# Fitting a nanobody to a helical surface of a hydrogenase maturation protease

A surface that mixes hydrophobic and charged side chains poses a chemical problem: a binder must cover the nonpolar groups while leaving nearby charges with either water or a polar partner. The target here, a hydrogenase maturation protease from Planctomycetia, presents such a surface on its helices. All structures and binding effects below are predicted by computation, and none is measured.

Target sequence: MRPTTETNQLGPSIEVQLSDVLEGHVCIVGIGNRHRCDDAAGPQVIDLRRSGTPGVWIDAGVAPENYLELIARAKPDTVLLVDAVDFGGSPGDCRITDINALETAAISTHAGSLRLLGEYLSIRNGVRPWVLAIQPQRIEMGEGLSEPVASTVGRIAVLLSDLLSNRG

Starting nanobody: QVQLQESGGGLVQAGGSLRLSCKASGIISNLHFMTWYRQAPGKERELVALISLVGSPMTVDSVKGRFTISRDNVQNTVYLEMNNLKPEDTAVYYCNALEKNERRDYWGQGTQVTVSS

Here is the predicted structure of the unmutated complex.
Amino acid sequence: MRPTTETNQLGPSIEVQLSDVLEGHVCIVGIGNRHRCDDAAGPQVIDLRRSGTPGVWIDAGVAPENYLELIARAKPDTVLLVDAVDFGGSPGDCRITDINALETAAISTHAGSLRLLGEYLSIRNGVRPWVLAIQPQRIEMGEGLSEPVASTVGRIAVLLSDLLSNRG
Amino acid sequence: QVQLQESGGGLVQAGGSLRLSCKASGIISNLHFMTWYRQAPGKERELVALISLVGSPMTVDSVKGRFTISRDNVQNTVYLEMNNLKPEDTAVYYCNALEKNERRDYWGQGTQVTVSS
């Protein structure tokens, strides 16, 4: 089953969705384990950002709690968490959701941590984090993204770089 | 409106344990998060652990498995149990309380923890 991009975009495209949620000062946080195949999706988006793109970009790896103070002190208007999440889509599918409405939180290895982080930033900064969830194909031990996830990660990195650079 | 008083710091040998306390007084009904920070000489303040009003804790990786945060809402006190202390844990430890409705935070004056090798 290949990504038939037309059938995967019955609602607003990811470009439109990202444009709608990215406001003001933006903090992008990549979450995941680089040694577990598609679980590296978040960190890879951070790696692939275009040099000089505005905003705060954080490779949080498996420990986003270590960056909570850095995120809060940046006083962002938007926090976007990028994470591989099994939400029942096809590999490489992505969607944006409110962190508190994440239906598949029990499937993410960081679900409890993410909810507490979101609650803290909501109270401390008045910012409700968004999650850009990318559907993985494989998350066993190993290096490298699957083809559909790598394609999505590359597209997202370009899109975020373009959107943030053009919002000056 | 809120006053925080830390206690329990001191000098301890590496491998030892300490229990820090932070008692909150004043108008405390809206204190949603209680947090421990630390600041070593010449370094920036860093978050160590936090706990929500309902008792959901979080600790940073460098202390995970060694430090435990807990909260007693009857005594309005937050604790940091620090075990297997290392010289790199030497710092002034600060208690912070984050008020939900006004998004204000409050700081204690800090308590010194010194871990000798």

Numbering runs sequentially along each chain, without an antibody numbering scheme.

At the start, nanobody Phe33, Leu50 and Leu98 together cover a hydrophobic patch formed by target Leu116, Tyr120 and Ile123. Around it lie the target's acidic Glu65, Glu69 and Glu119 and basic Arg124. Each step makes substitutions in the incumbent, the best nanobody so far, and these carry forward only if the variant outranks it.

## Step 1: p.Met58Lys and p.Arg103Gly

With p.Met58Lys and p.Arg103Gly, the variant comes out far behind in the prediction. In the incumbent, CDR2 Met58 lies against target Glu65 and Leu116, while CDR3 Arg103 meets target Ile123 and Gly126. The variant cannot be placed reliably. Lysine may put an unwelcome charge beside the leucine, and glycine removes a contacting side chain, but either could be responsible.

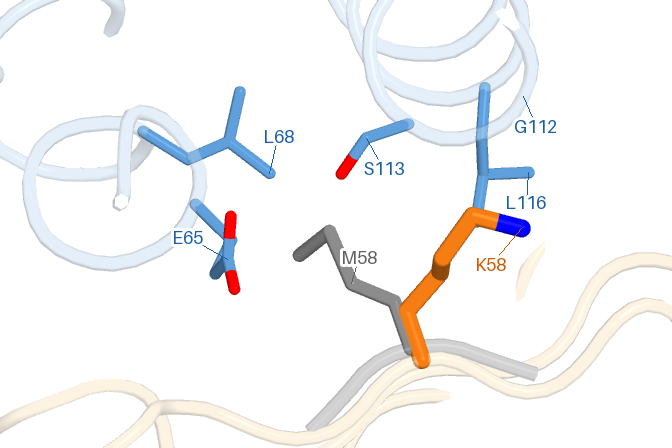
The p.Met58Lys variant is laid onto the earlier pose near target Glu65 and Leu116, with the old side chain gray, the new one orange and target residues blue. Throughout, dashed lines are the polar contacts of just the one model drawn; the text follows the consensus of the predictions, so the two can differ.

## Step 2: p.Leu98Phe

On its own, p.Leu98Phe falls far behind. Leu98 in CDR3 nestles against target Tyr120, Ile123 and Arg124, whereas phenylalanine yields no dependable binding geometry. Both residues are hydrophobic, so the likely difficulty is the size and shape of the rigid ring.

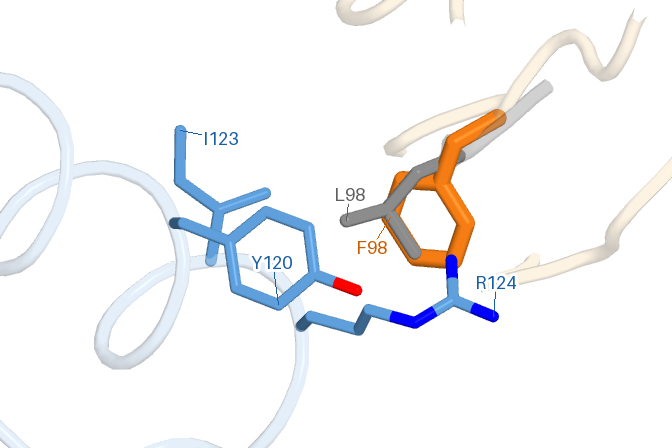
Substitution p.Leu98Phe is shown with target Tyr120, Ile123 and Arg124.

## Step 3: p.His32Tyr and p.Lys100Pro

The prediction puts p.His32Tyr with p.Lys100Pro far behind. CDR1 His32 hydrogen-bonds to target Glu119 and, like CDR3 Lys100, touches target Ile123. The variant's contacts are uncertain. Tyrosine may be too long to preserve the hydrogen bond, or proline may distort the loop.

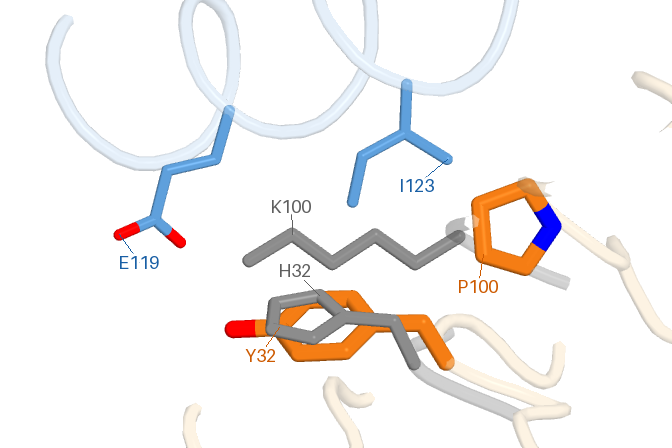
Substitutions p.His32Tyr and p.Lys100Pro appear beside target Glu119 and Ile123.

## Step 4: p.Pro57Trp and p.Met58Leu

Together, p.Pro57Trp and p.Met58Leu come out ahead in the prediction, and both CDR2 substitutions enter the incumbent. Leu58 keeps methionine's contacts with target Glu65 and Leu116. Trp57, like proline, only grazes that leucine, but nanobody Ser56 now rests against it. Removing proline may let the loop settle, or the less flexible Leu58 may cost less to immobilize.

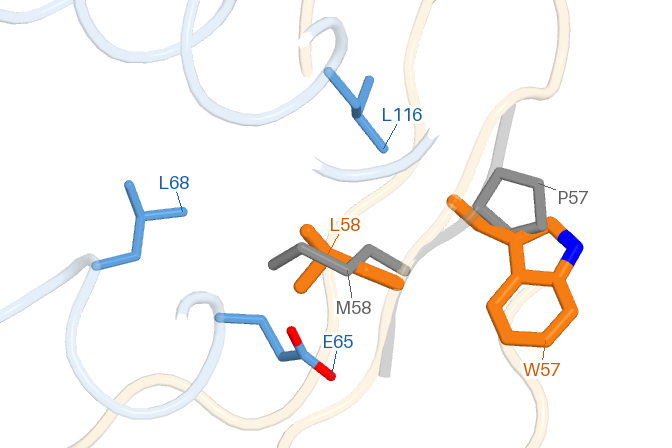
Substitutions p.Met58Leu and p.Pro57Trp are drawn with target Glu65, Leu68 and Leu116.

## Step 5: p.Glu99Asp and p.Asp105Glu

The CDR3 pair p.Glu99Asp and p.Asp105Glu finishes about level and is not kept. The longer Glu105 forms a salt bridge with target Arg124, where aspartate has no stable contact. However, target Ile123 loses its packing with nanobody Arg103 and its faint contact with residue 99. These changes may cancel, or the bridge may barely repay the cost of dehydrating its charges.

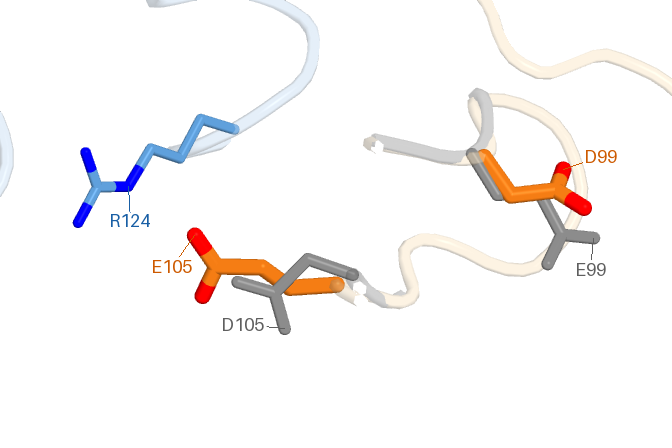
Substitutions p.Asp105Glu and p.Glu99Asp are shown with target Arg124.

## Step 6: p.Leu58Tyr and p.Thr59Ala

Combining p.Leu58Tyr and p.Thr59Ala leaves the design far behind, with no trustworthy model of the complex. In the incumbent's CDR2, Leu58 fits against target Glu65 and Leu116, and Thr59 skims the same glutamate. Tyrosine could crowd this space, although losing threonine could also unsettle the loop.

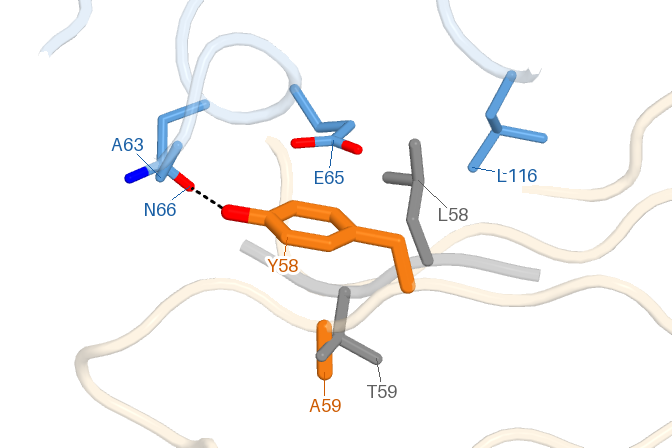
Substitutions p.Leu58Tyr and p.Thr59Ala appear with target Ala63, Glu65, Asn66 and Leu116.

## Step 7: p.Phe33Leu and p.Ser56Ile

The variant carrying p.Phe33Leu and p.Ser56Ile also comes out far behind. CDR1 Phe33 spans target Leu116, Glu119, Tyr120 and Ile123, while CDR2 Ser56 touches the first of these. No convincing arrangement emerges for the variant. Leucine may fail to replace the broad aromatic face, or isoleucine may crowd CDR2.

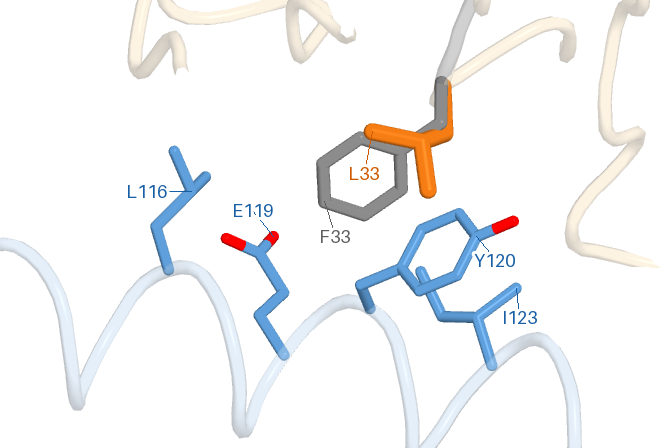
The p.Phe33Leu variant is superimposed on the earlier pose beside target Leu116, Glu119, Tyr120 and Ile123.

## Step 8: p.Lys100Glu

The charge reversal p.Lys100Glu comes out behind in the prediction. Either side chain at this CDR3 position lies against target Ile123, so the contacts do not explain the loss. One possibility is that a site already bearing several glutamates disfavors more negative charge.

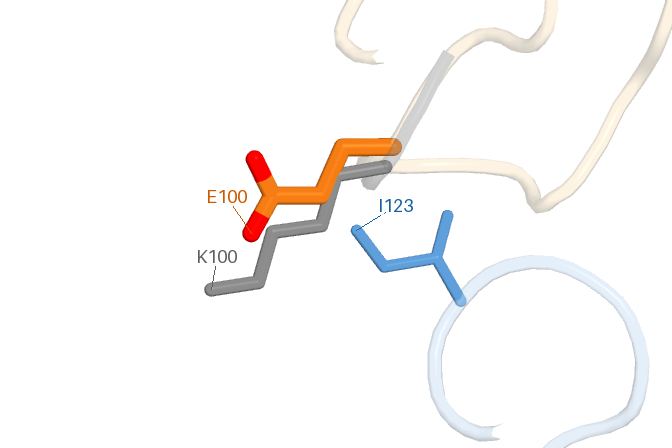
Substitution p.Lys100Glu is drawn beside target Ile123.

## Step 9: p.Leu58Phe and p.Leu98Ile

Introducing p.Leu58Phe and p.Leu98Ile puts the design far behind and leaves its placement unresolved. The incumbent's two leucines cover different parts of the patch, Leu58 at target Leu116 and Leu98 at target Tyr120 and Ile123. Added bulk at 58 or branching nearer the backbone at 98 could spoil the fit, even with hydrophobicity preserved.

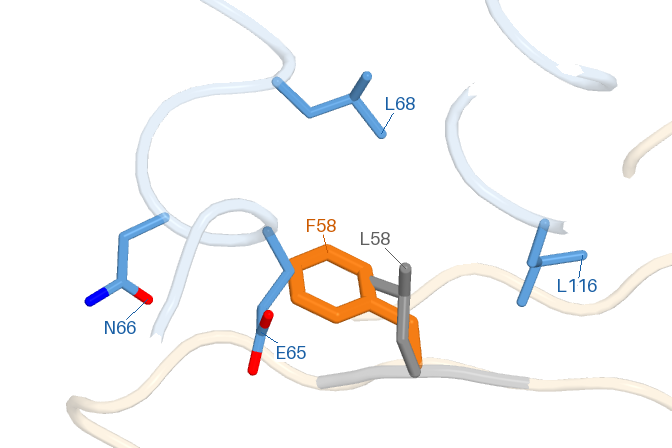
The p.Leu58Phe variant is overlaid on the earlier pose with target Glu65, Asn66, Leu68 and Leu116.

## Step 10: p.Glu99Ser and p.Asp105Gln

With p.Glu99Ser and p.Asp105Gln, the design moves ahead in the prediction and becomes the incumbent. Ser99, like glutamate, only brushes target Ile123, while Gln105 gains packing against target Arg124. The pair also removes two negative charges from CDR3, which step 5 retains. Packing, charge or both may contribute, and neither substitution can take sole credit.

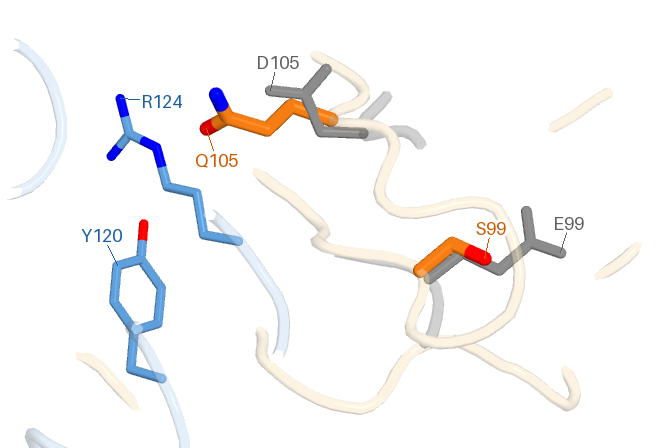
Substitutions p.Asp105Gln and p.Glu99Ser are shown with target Tyr120 and Arg124.

## Step 11: p.Ser52Arg and p.Leu58Val

The CDR2 pair p.Ser52Arg and p.Leu58Val ends up behind. Where Ser52 hardly reaches target Leu116, Arg52 forms a salt bridge with target Glu119, and Val58 keeps leucine's partners. Yet nanobody Ser56 and Asp61 lose their packing with target Leu116 and Ala63, respectively. Accommodating the long arginine or the shorter valine may cost more than the bridge supplies.

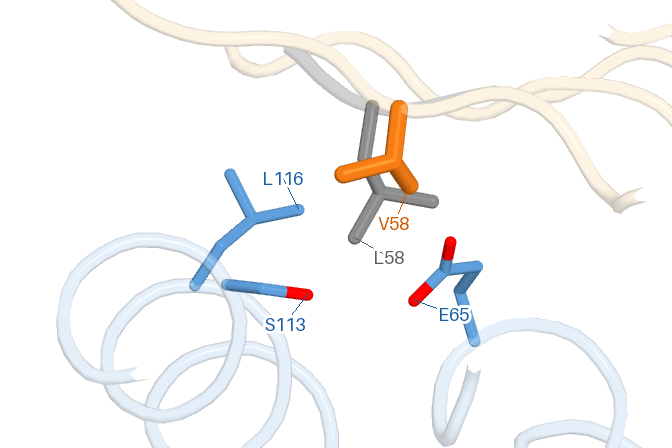
Substitution p.Leu58Val appears with target Glu65, Ser113 and Leu116.

## Step 12: p.Thr59Pro and p.Gln105Asp

The combination of p.Thr59Pro and p.Gln105Asp lands far behind in the prediction. Residue 59 stays at the fringe of target Glu65, and Asp105 scarcely reaches target Arg124. Nanobody Leu58 gains target Ser113, but nanobody Leu50 loses target Tyr120 and nanobody Ser56 loses target Leu116. Proline may reshape CDR2, while aspartate undoes part of step 10.

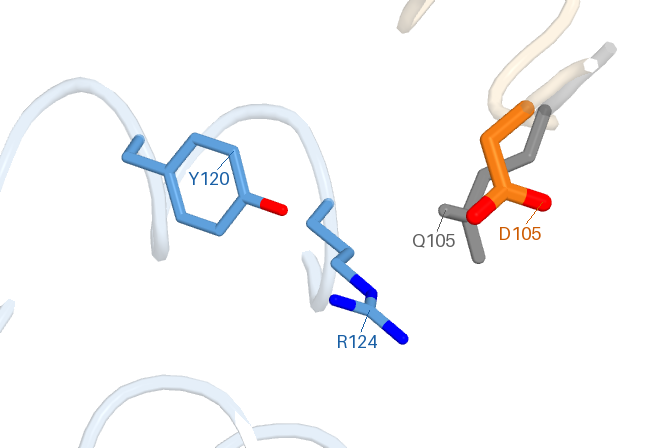
Substitution p.Gln105Asp is drawn with target Tyr120 and Arg124.

## Step 13: p.Phe33Trp and p.Leu58Tyr

Enlarging two side chains through p.Phe33Trp and p.Leu58Tyr sends the design far behind. Both original residues contact target Leu116, and their replacements give no reliable pose. Crowding is plausible: every variant with an aromatic residue at 58 fares badly, though each carries a second substitution.

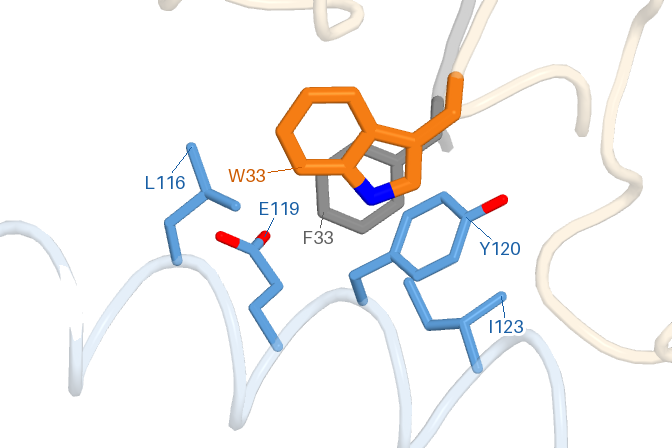
Substitution p.Phe33Trp is shown among target Leu116, Glu119, Tyr120 and Ile123.

## Step 14: p.Thr59His and p.Arg103Val

The prediction places p.Thr59His with p.Arg103Val far behind. His59, like threonine, makes only glancing contact with target Glu65. In CDR3, Arg103 rests on target Ile123, whereas Val103 merely skims it and target Arg124. Lost reach may matter, but so may an effect of residue 59 on the shape of CDR2.

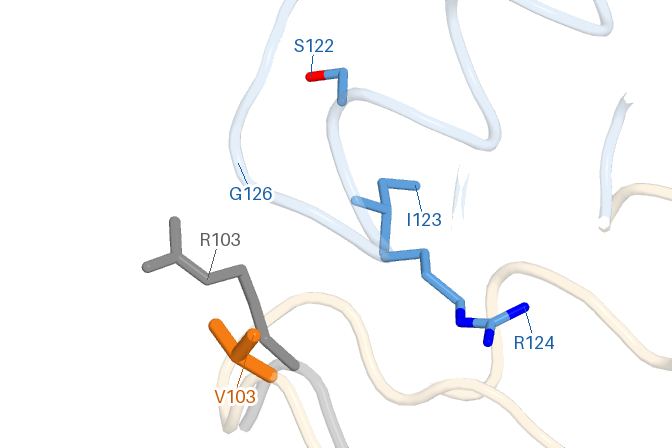
Substitution p.Arg103Val appears with target Ser122, Ile123, Arg124 and Gly126.

## Step 15: p.Ser56Thr and p.Ser99Thr

Adding methyl groups through p.Ser56Thr and p.Ser99Thr leaves the prediction about level, so both serines stay. Thr56 in CDR2 still lies against target Leu116, and Thr99 in CDR3 still only grazes target Ile123. The extra carbon appears tolerated but unproductive.

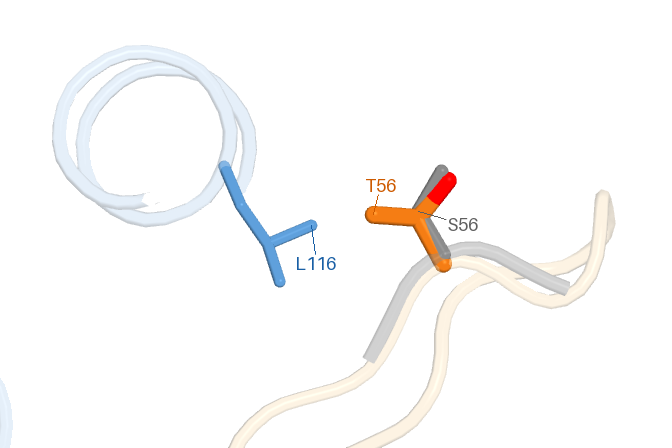
Substitution p.Ser56Thr is drawn beside target Leu116.

## Step 16: p.Asn30Ser

The single substitution p.Asn30Ser roughly ties with the incumbent and is not carried forward. Neither residue at this CDR1 position touches the target consistently. Nanobody Asp61 loses its contact with target Ala63, apparently at little cost.

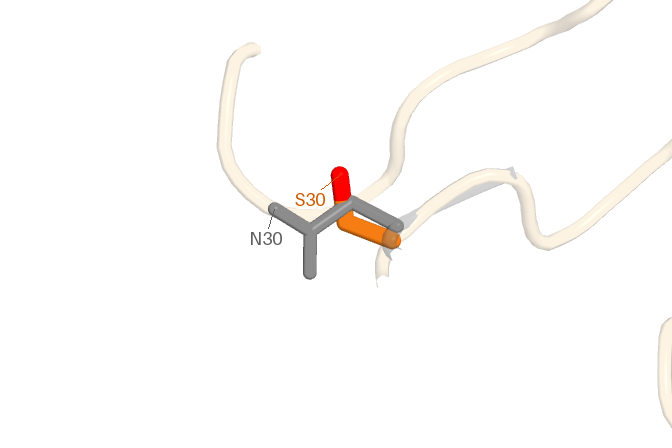
Substitution p.Asn30Ser is shown with no target residue near enough to draw.

## Step 17: p.Ser52Asn

Made alone, p.Ser52Asn comes out ahead in the prediction and is kept. Serine at this CDR2 position scarcely meets target Leu116, whereas asparagine packs against it and hydrogen-bonds to target Glu119. A compact, neutral amide seems well suited to this boundary between hydrophobic and acidic surface.

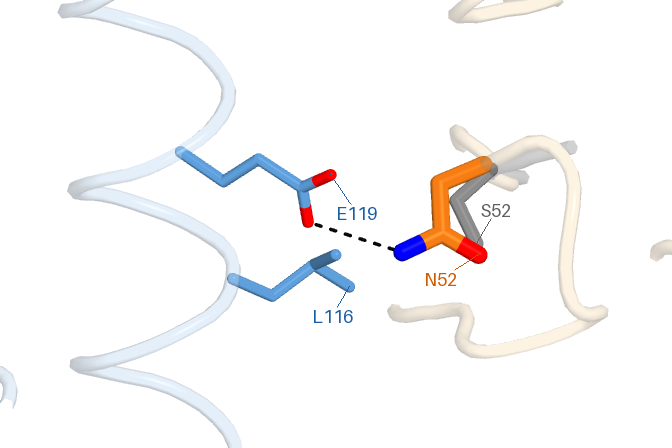
Substitution p.Ser52Asn is shown with target Leu116 and Glu119.

## The resulting design

The best design carries p.Ser52Asn, p.Pro57Trp, p.Met58Leu, p.Glu99Ser and p.Asp105Gln. It comes out far ahead of the start in the prediction, with a confidently modelled interface.

Final nanobody: QVQLQESGGGLVQAGGSLRLSCKASGIISNLHFMTWYRQAPGKERELVALINLVGSWLTVDSVKGRFTISRDNVQNTVYLEMNNLKPEDTAVYYCNALSKNERRQYWGQGTQVTVSS

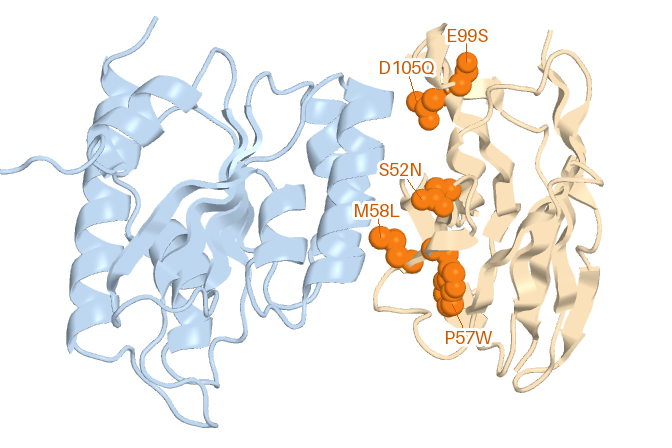
The whole final complex shows the target in pale blue and the nanobody in pale orange, with side chains that differ from the start as orange spheres.

## What this target wants from a binder

The predictions favor closely fitted hydrophobic side chains over target Leu116, Tyr120 and Ile123, supplied by nanobody Phe33 and leucines at 50, 58 and 98. Nanobody Lys100 and Arg103 add long side chains against target Ile123, and the small Ser56 rests on target Leu116.

Around this core, they favor polar partners. Nanobody His32 and Asn52 hydrogen-bond to target Glu119, with Asn52 the only gain isolated to one substitution. Neutral Ser99 and Gln105 are preferred as a pair, the latter lying against target Arg124. The nanobody framework also takes part, although it is never varied: Tyr37 hydrogen-bonds to target Glu69 and Arg124, Val60 and Asp61 meet target Asn66, and Lys64 forms a salt bridge with target Glu65.

The clearest things to avoid are phenylalanine at nanobody position 98 and glutamate at 100. Paired substitutions also caution against lysine or aromatic rings at 58 and against replacing Phe33, Thr59 or Arg103. Neither variant that gains a salt bridge comes out ahead, so a new charge pair is best judged together with the predicted packing around it.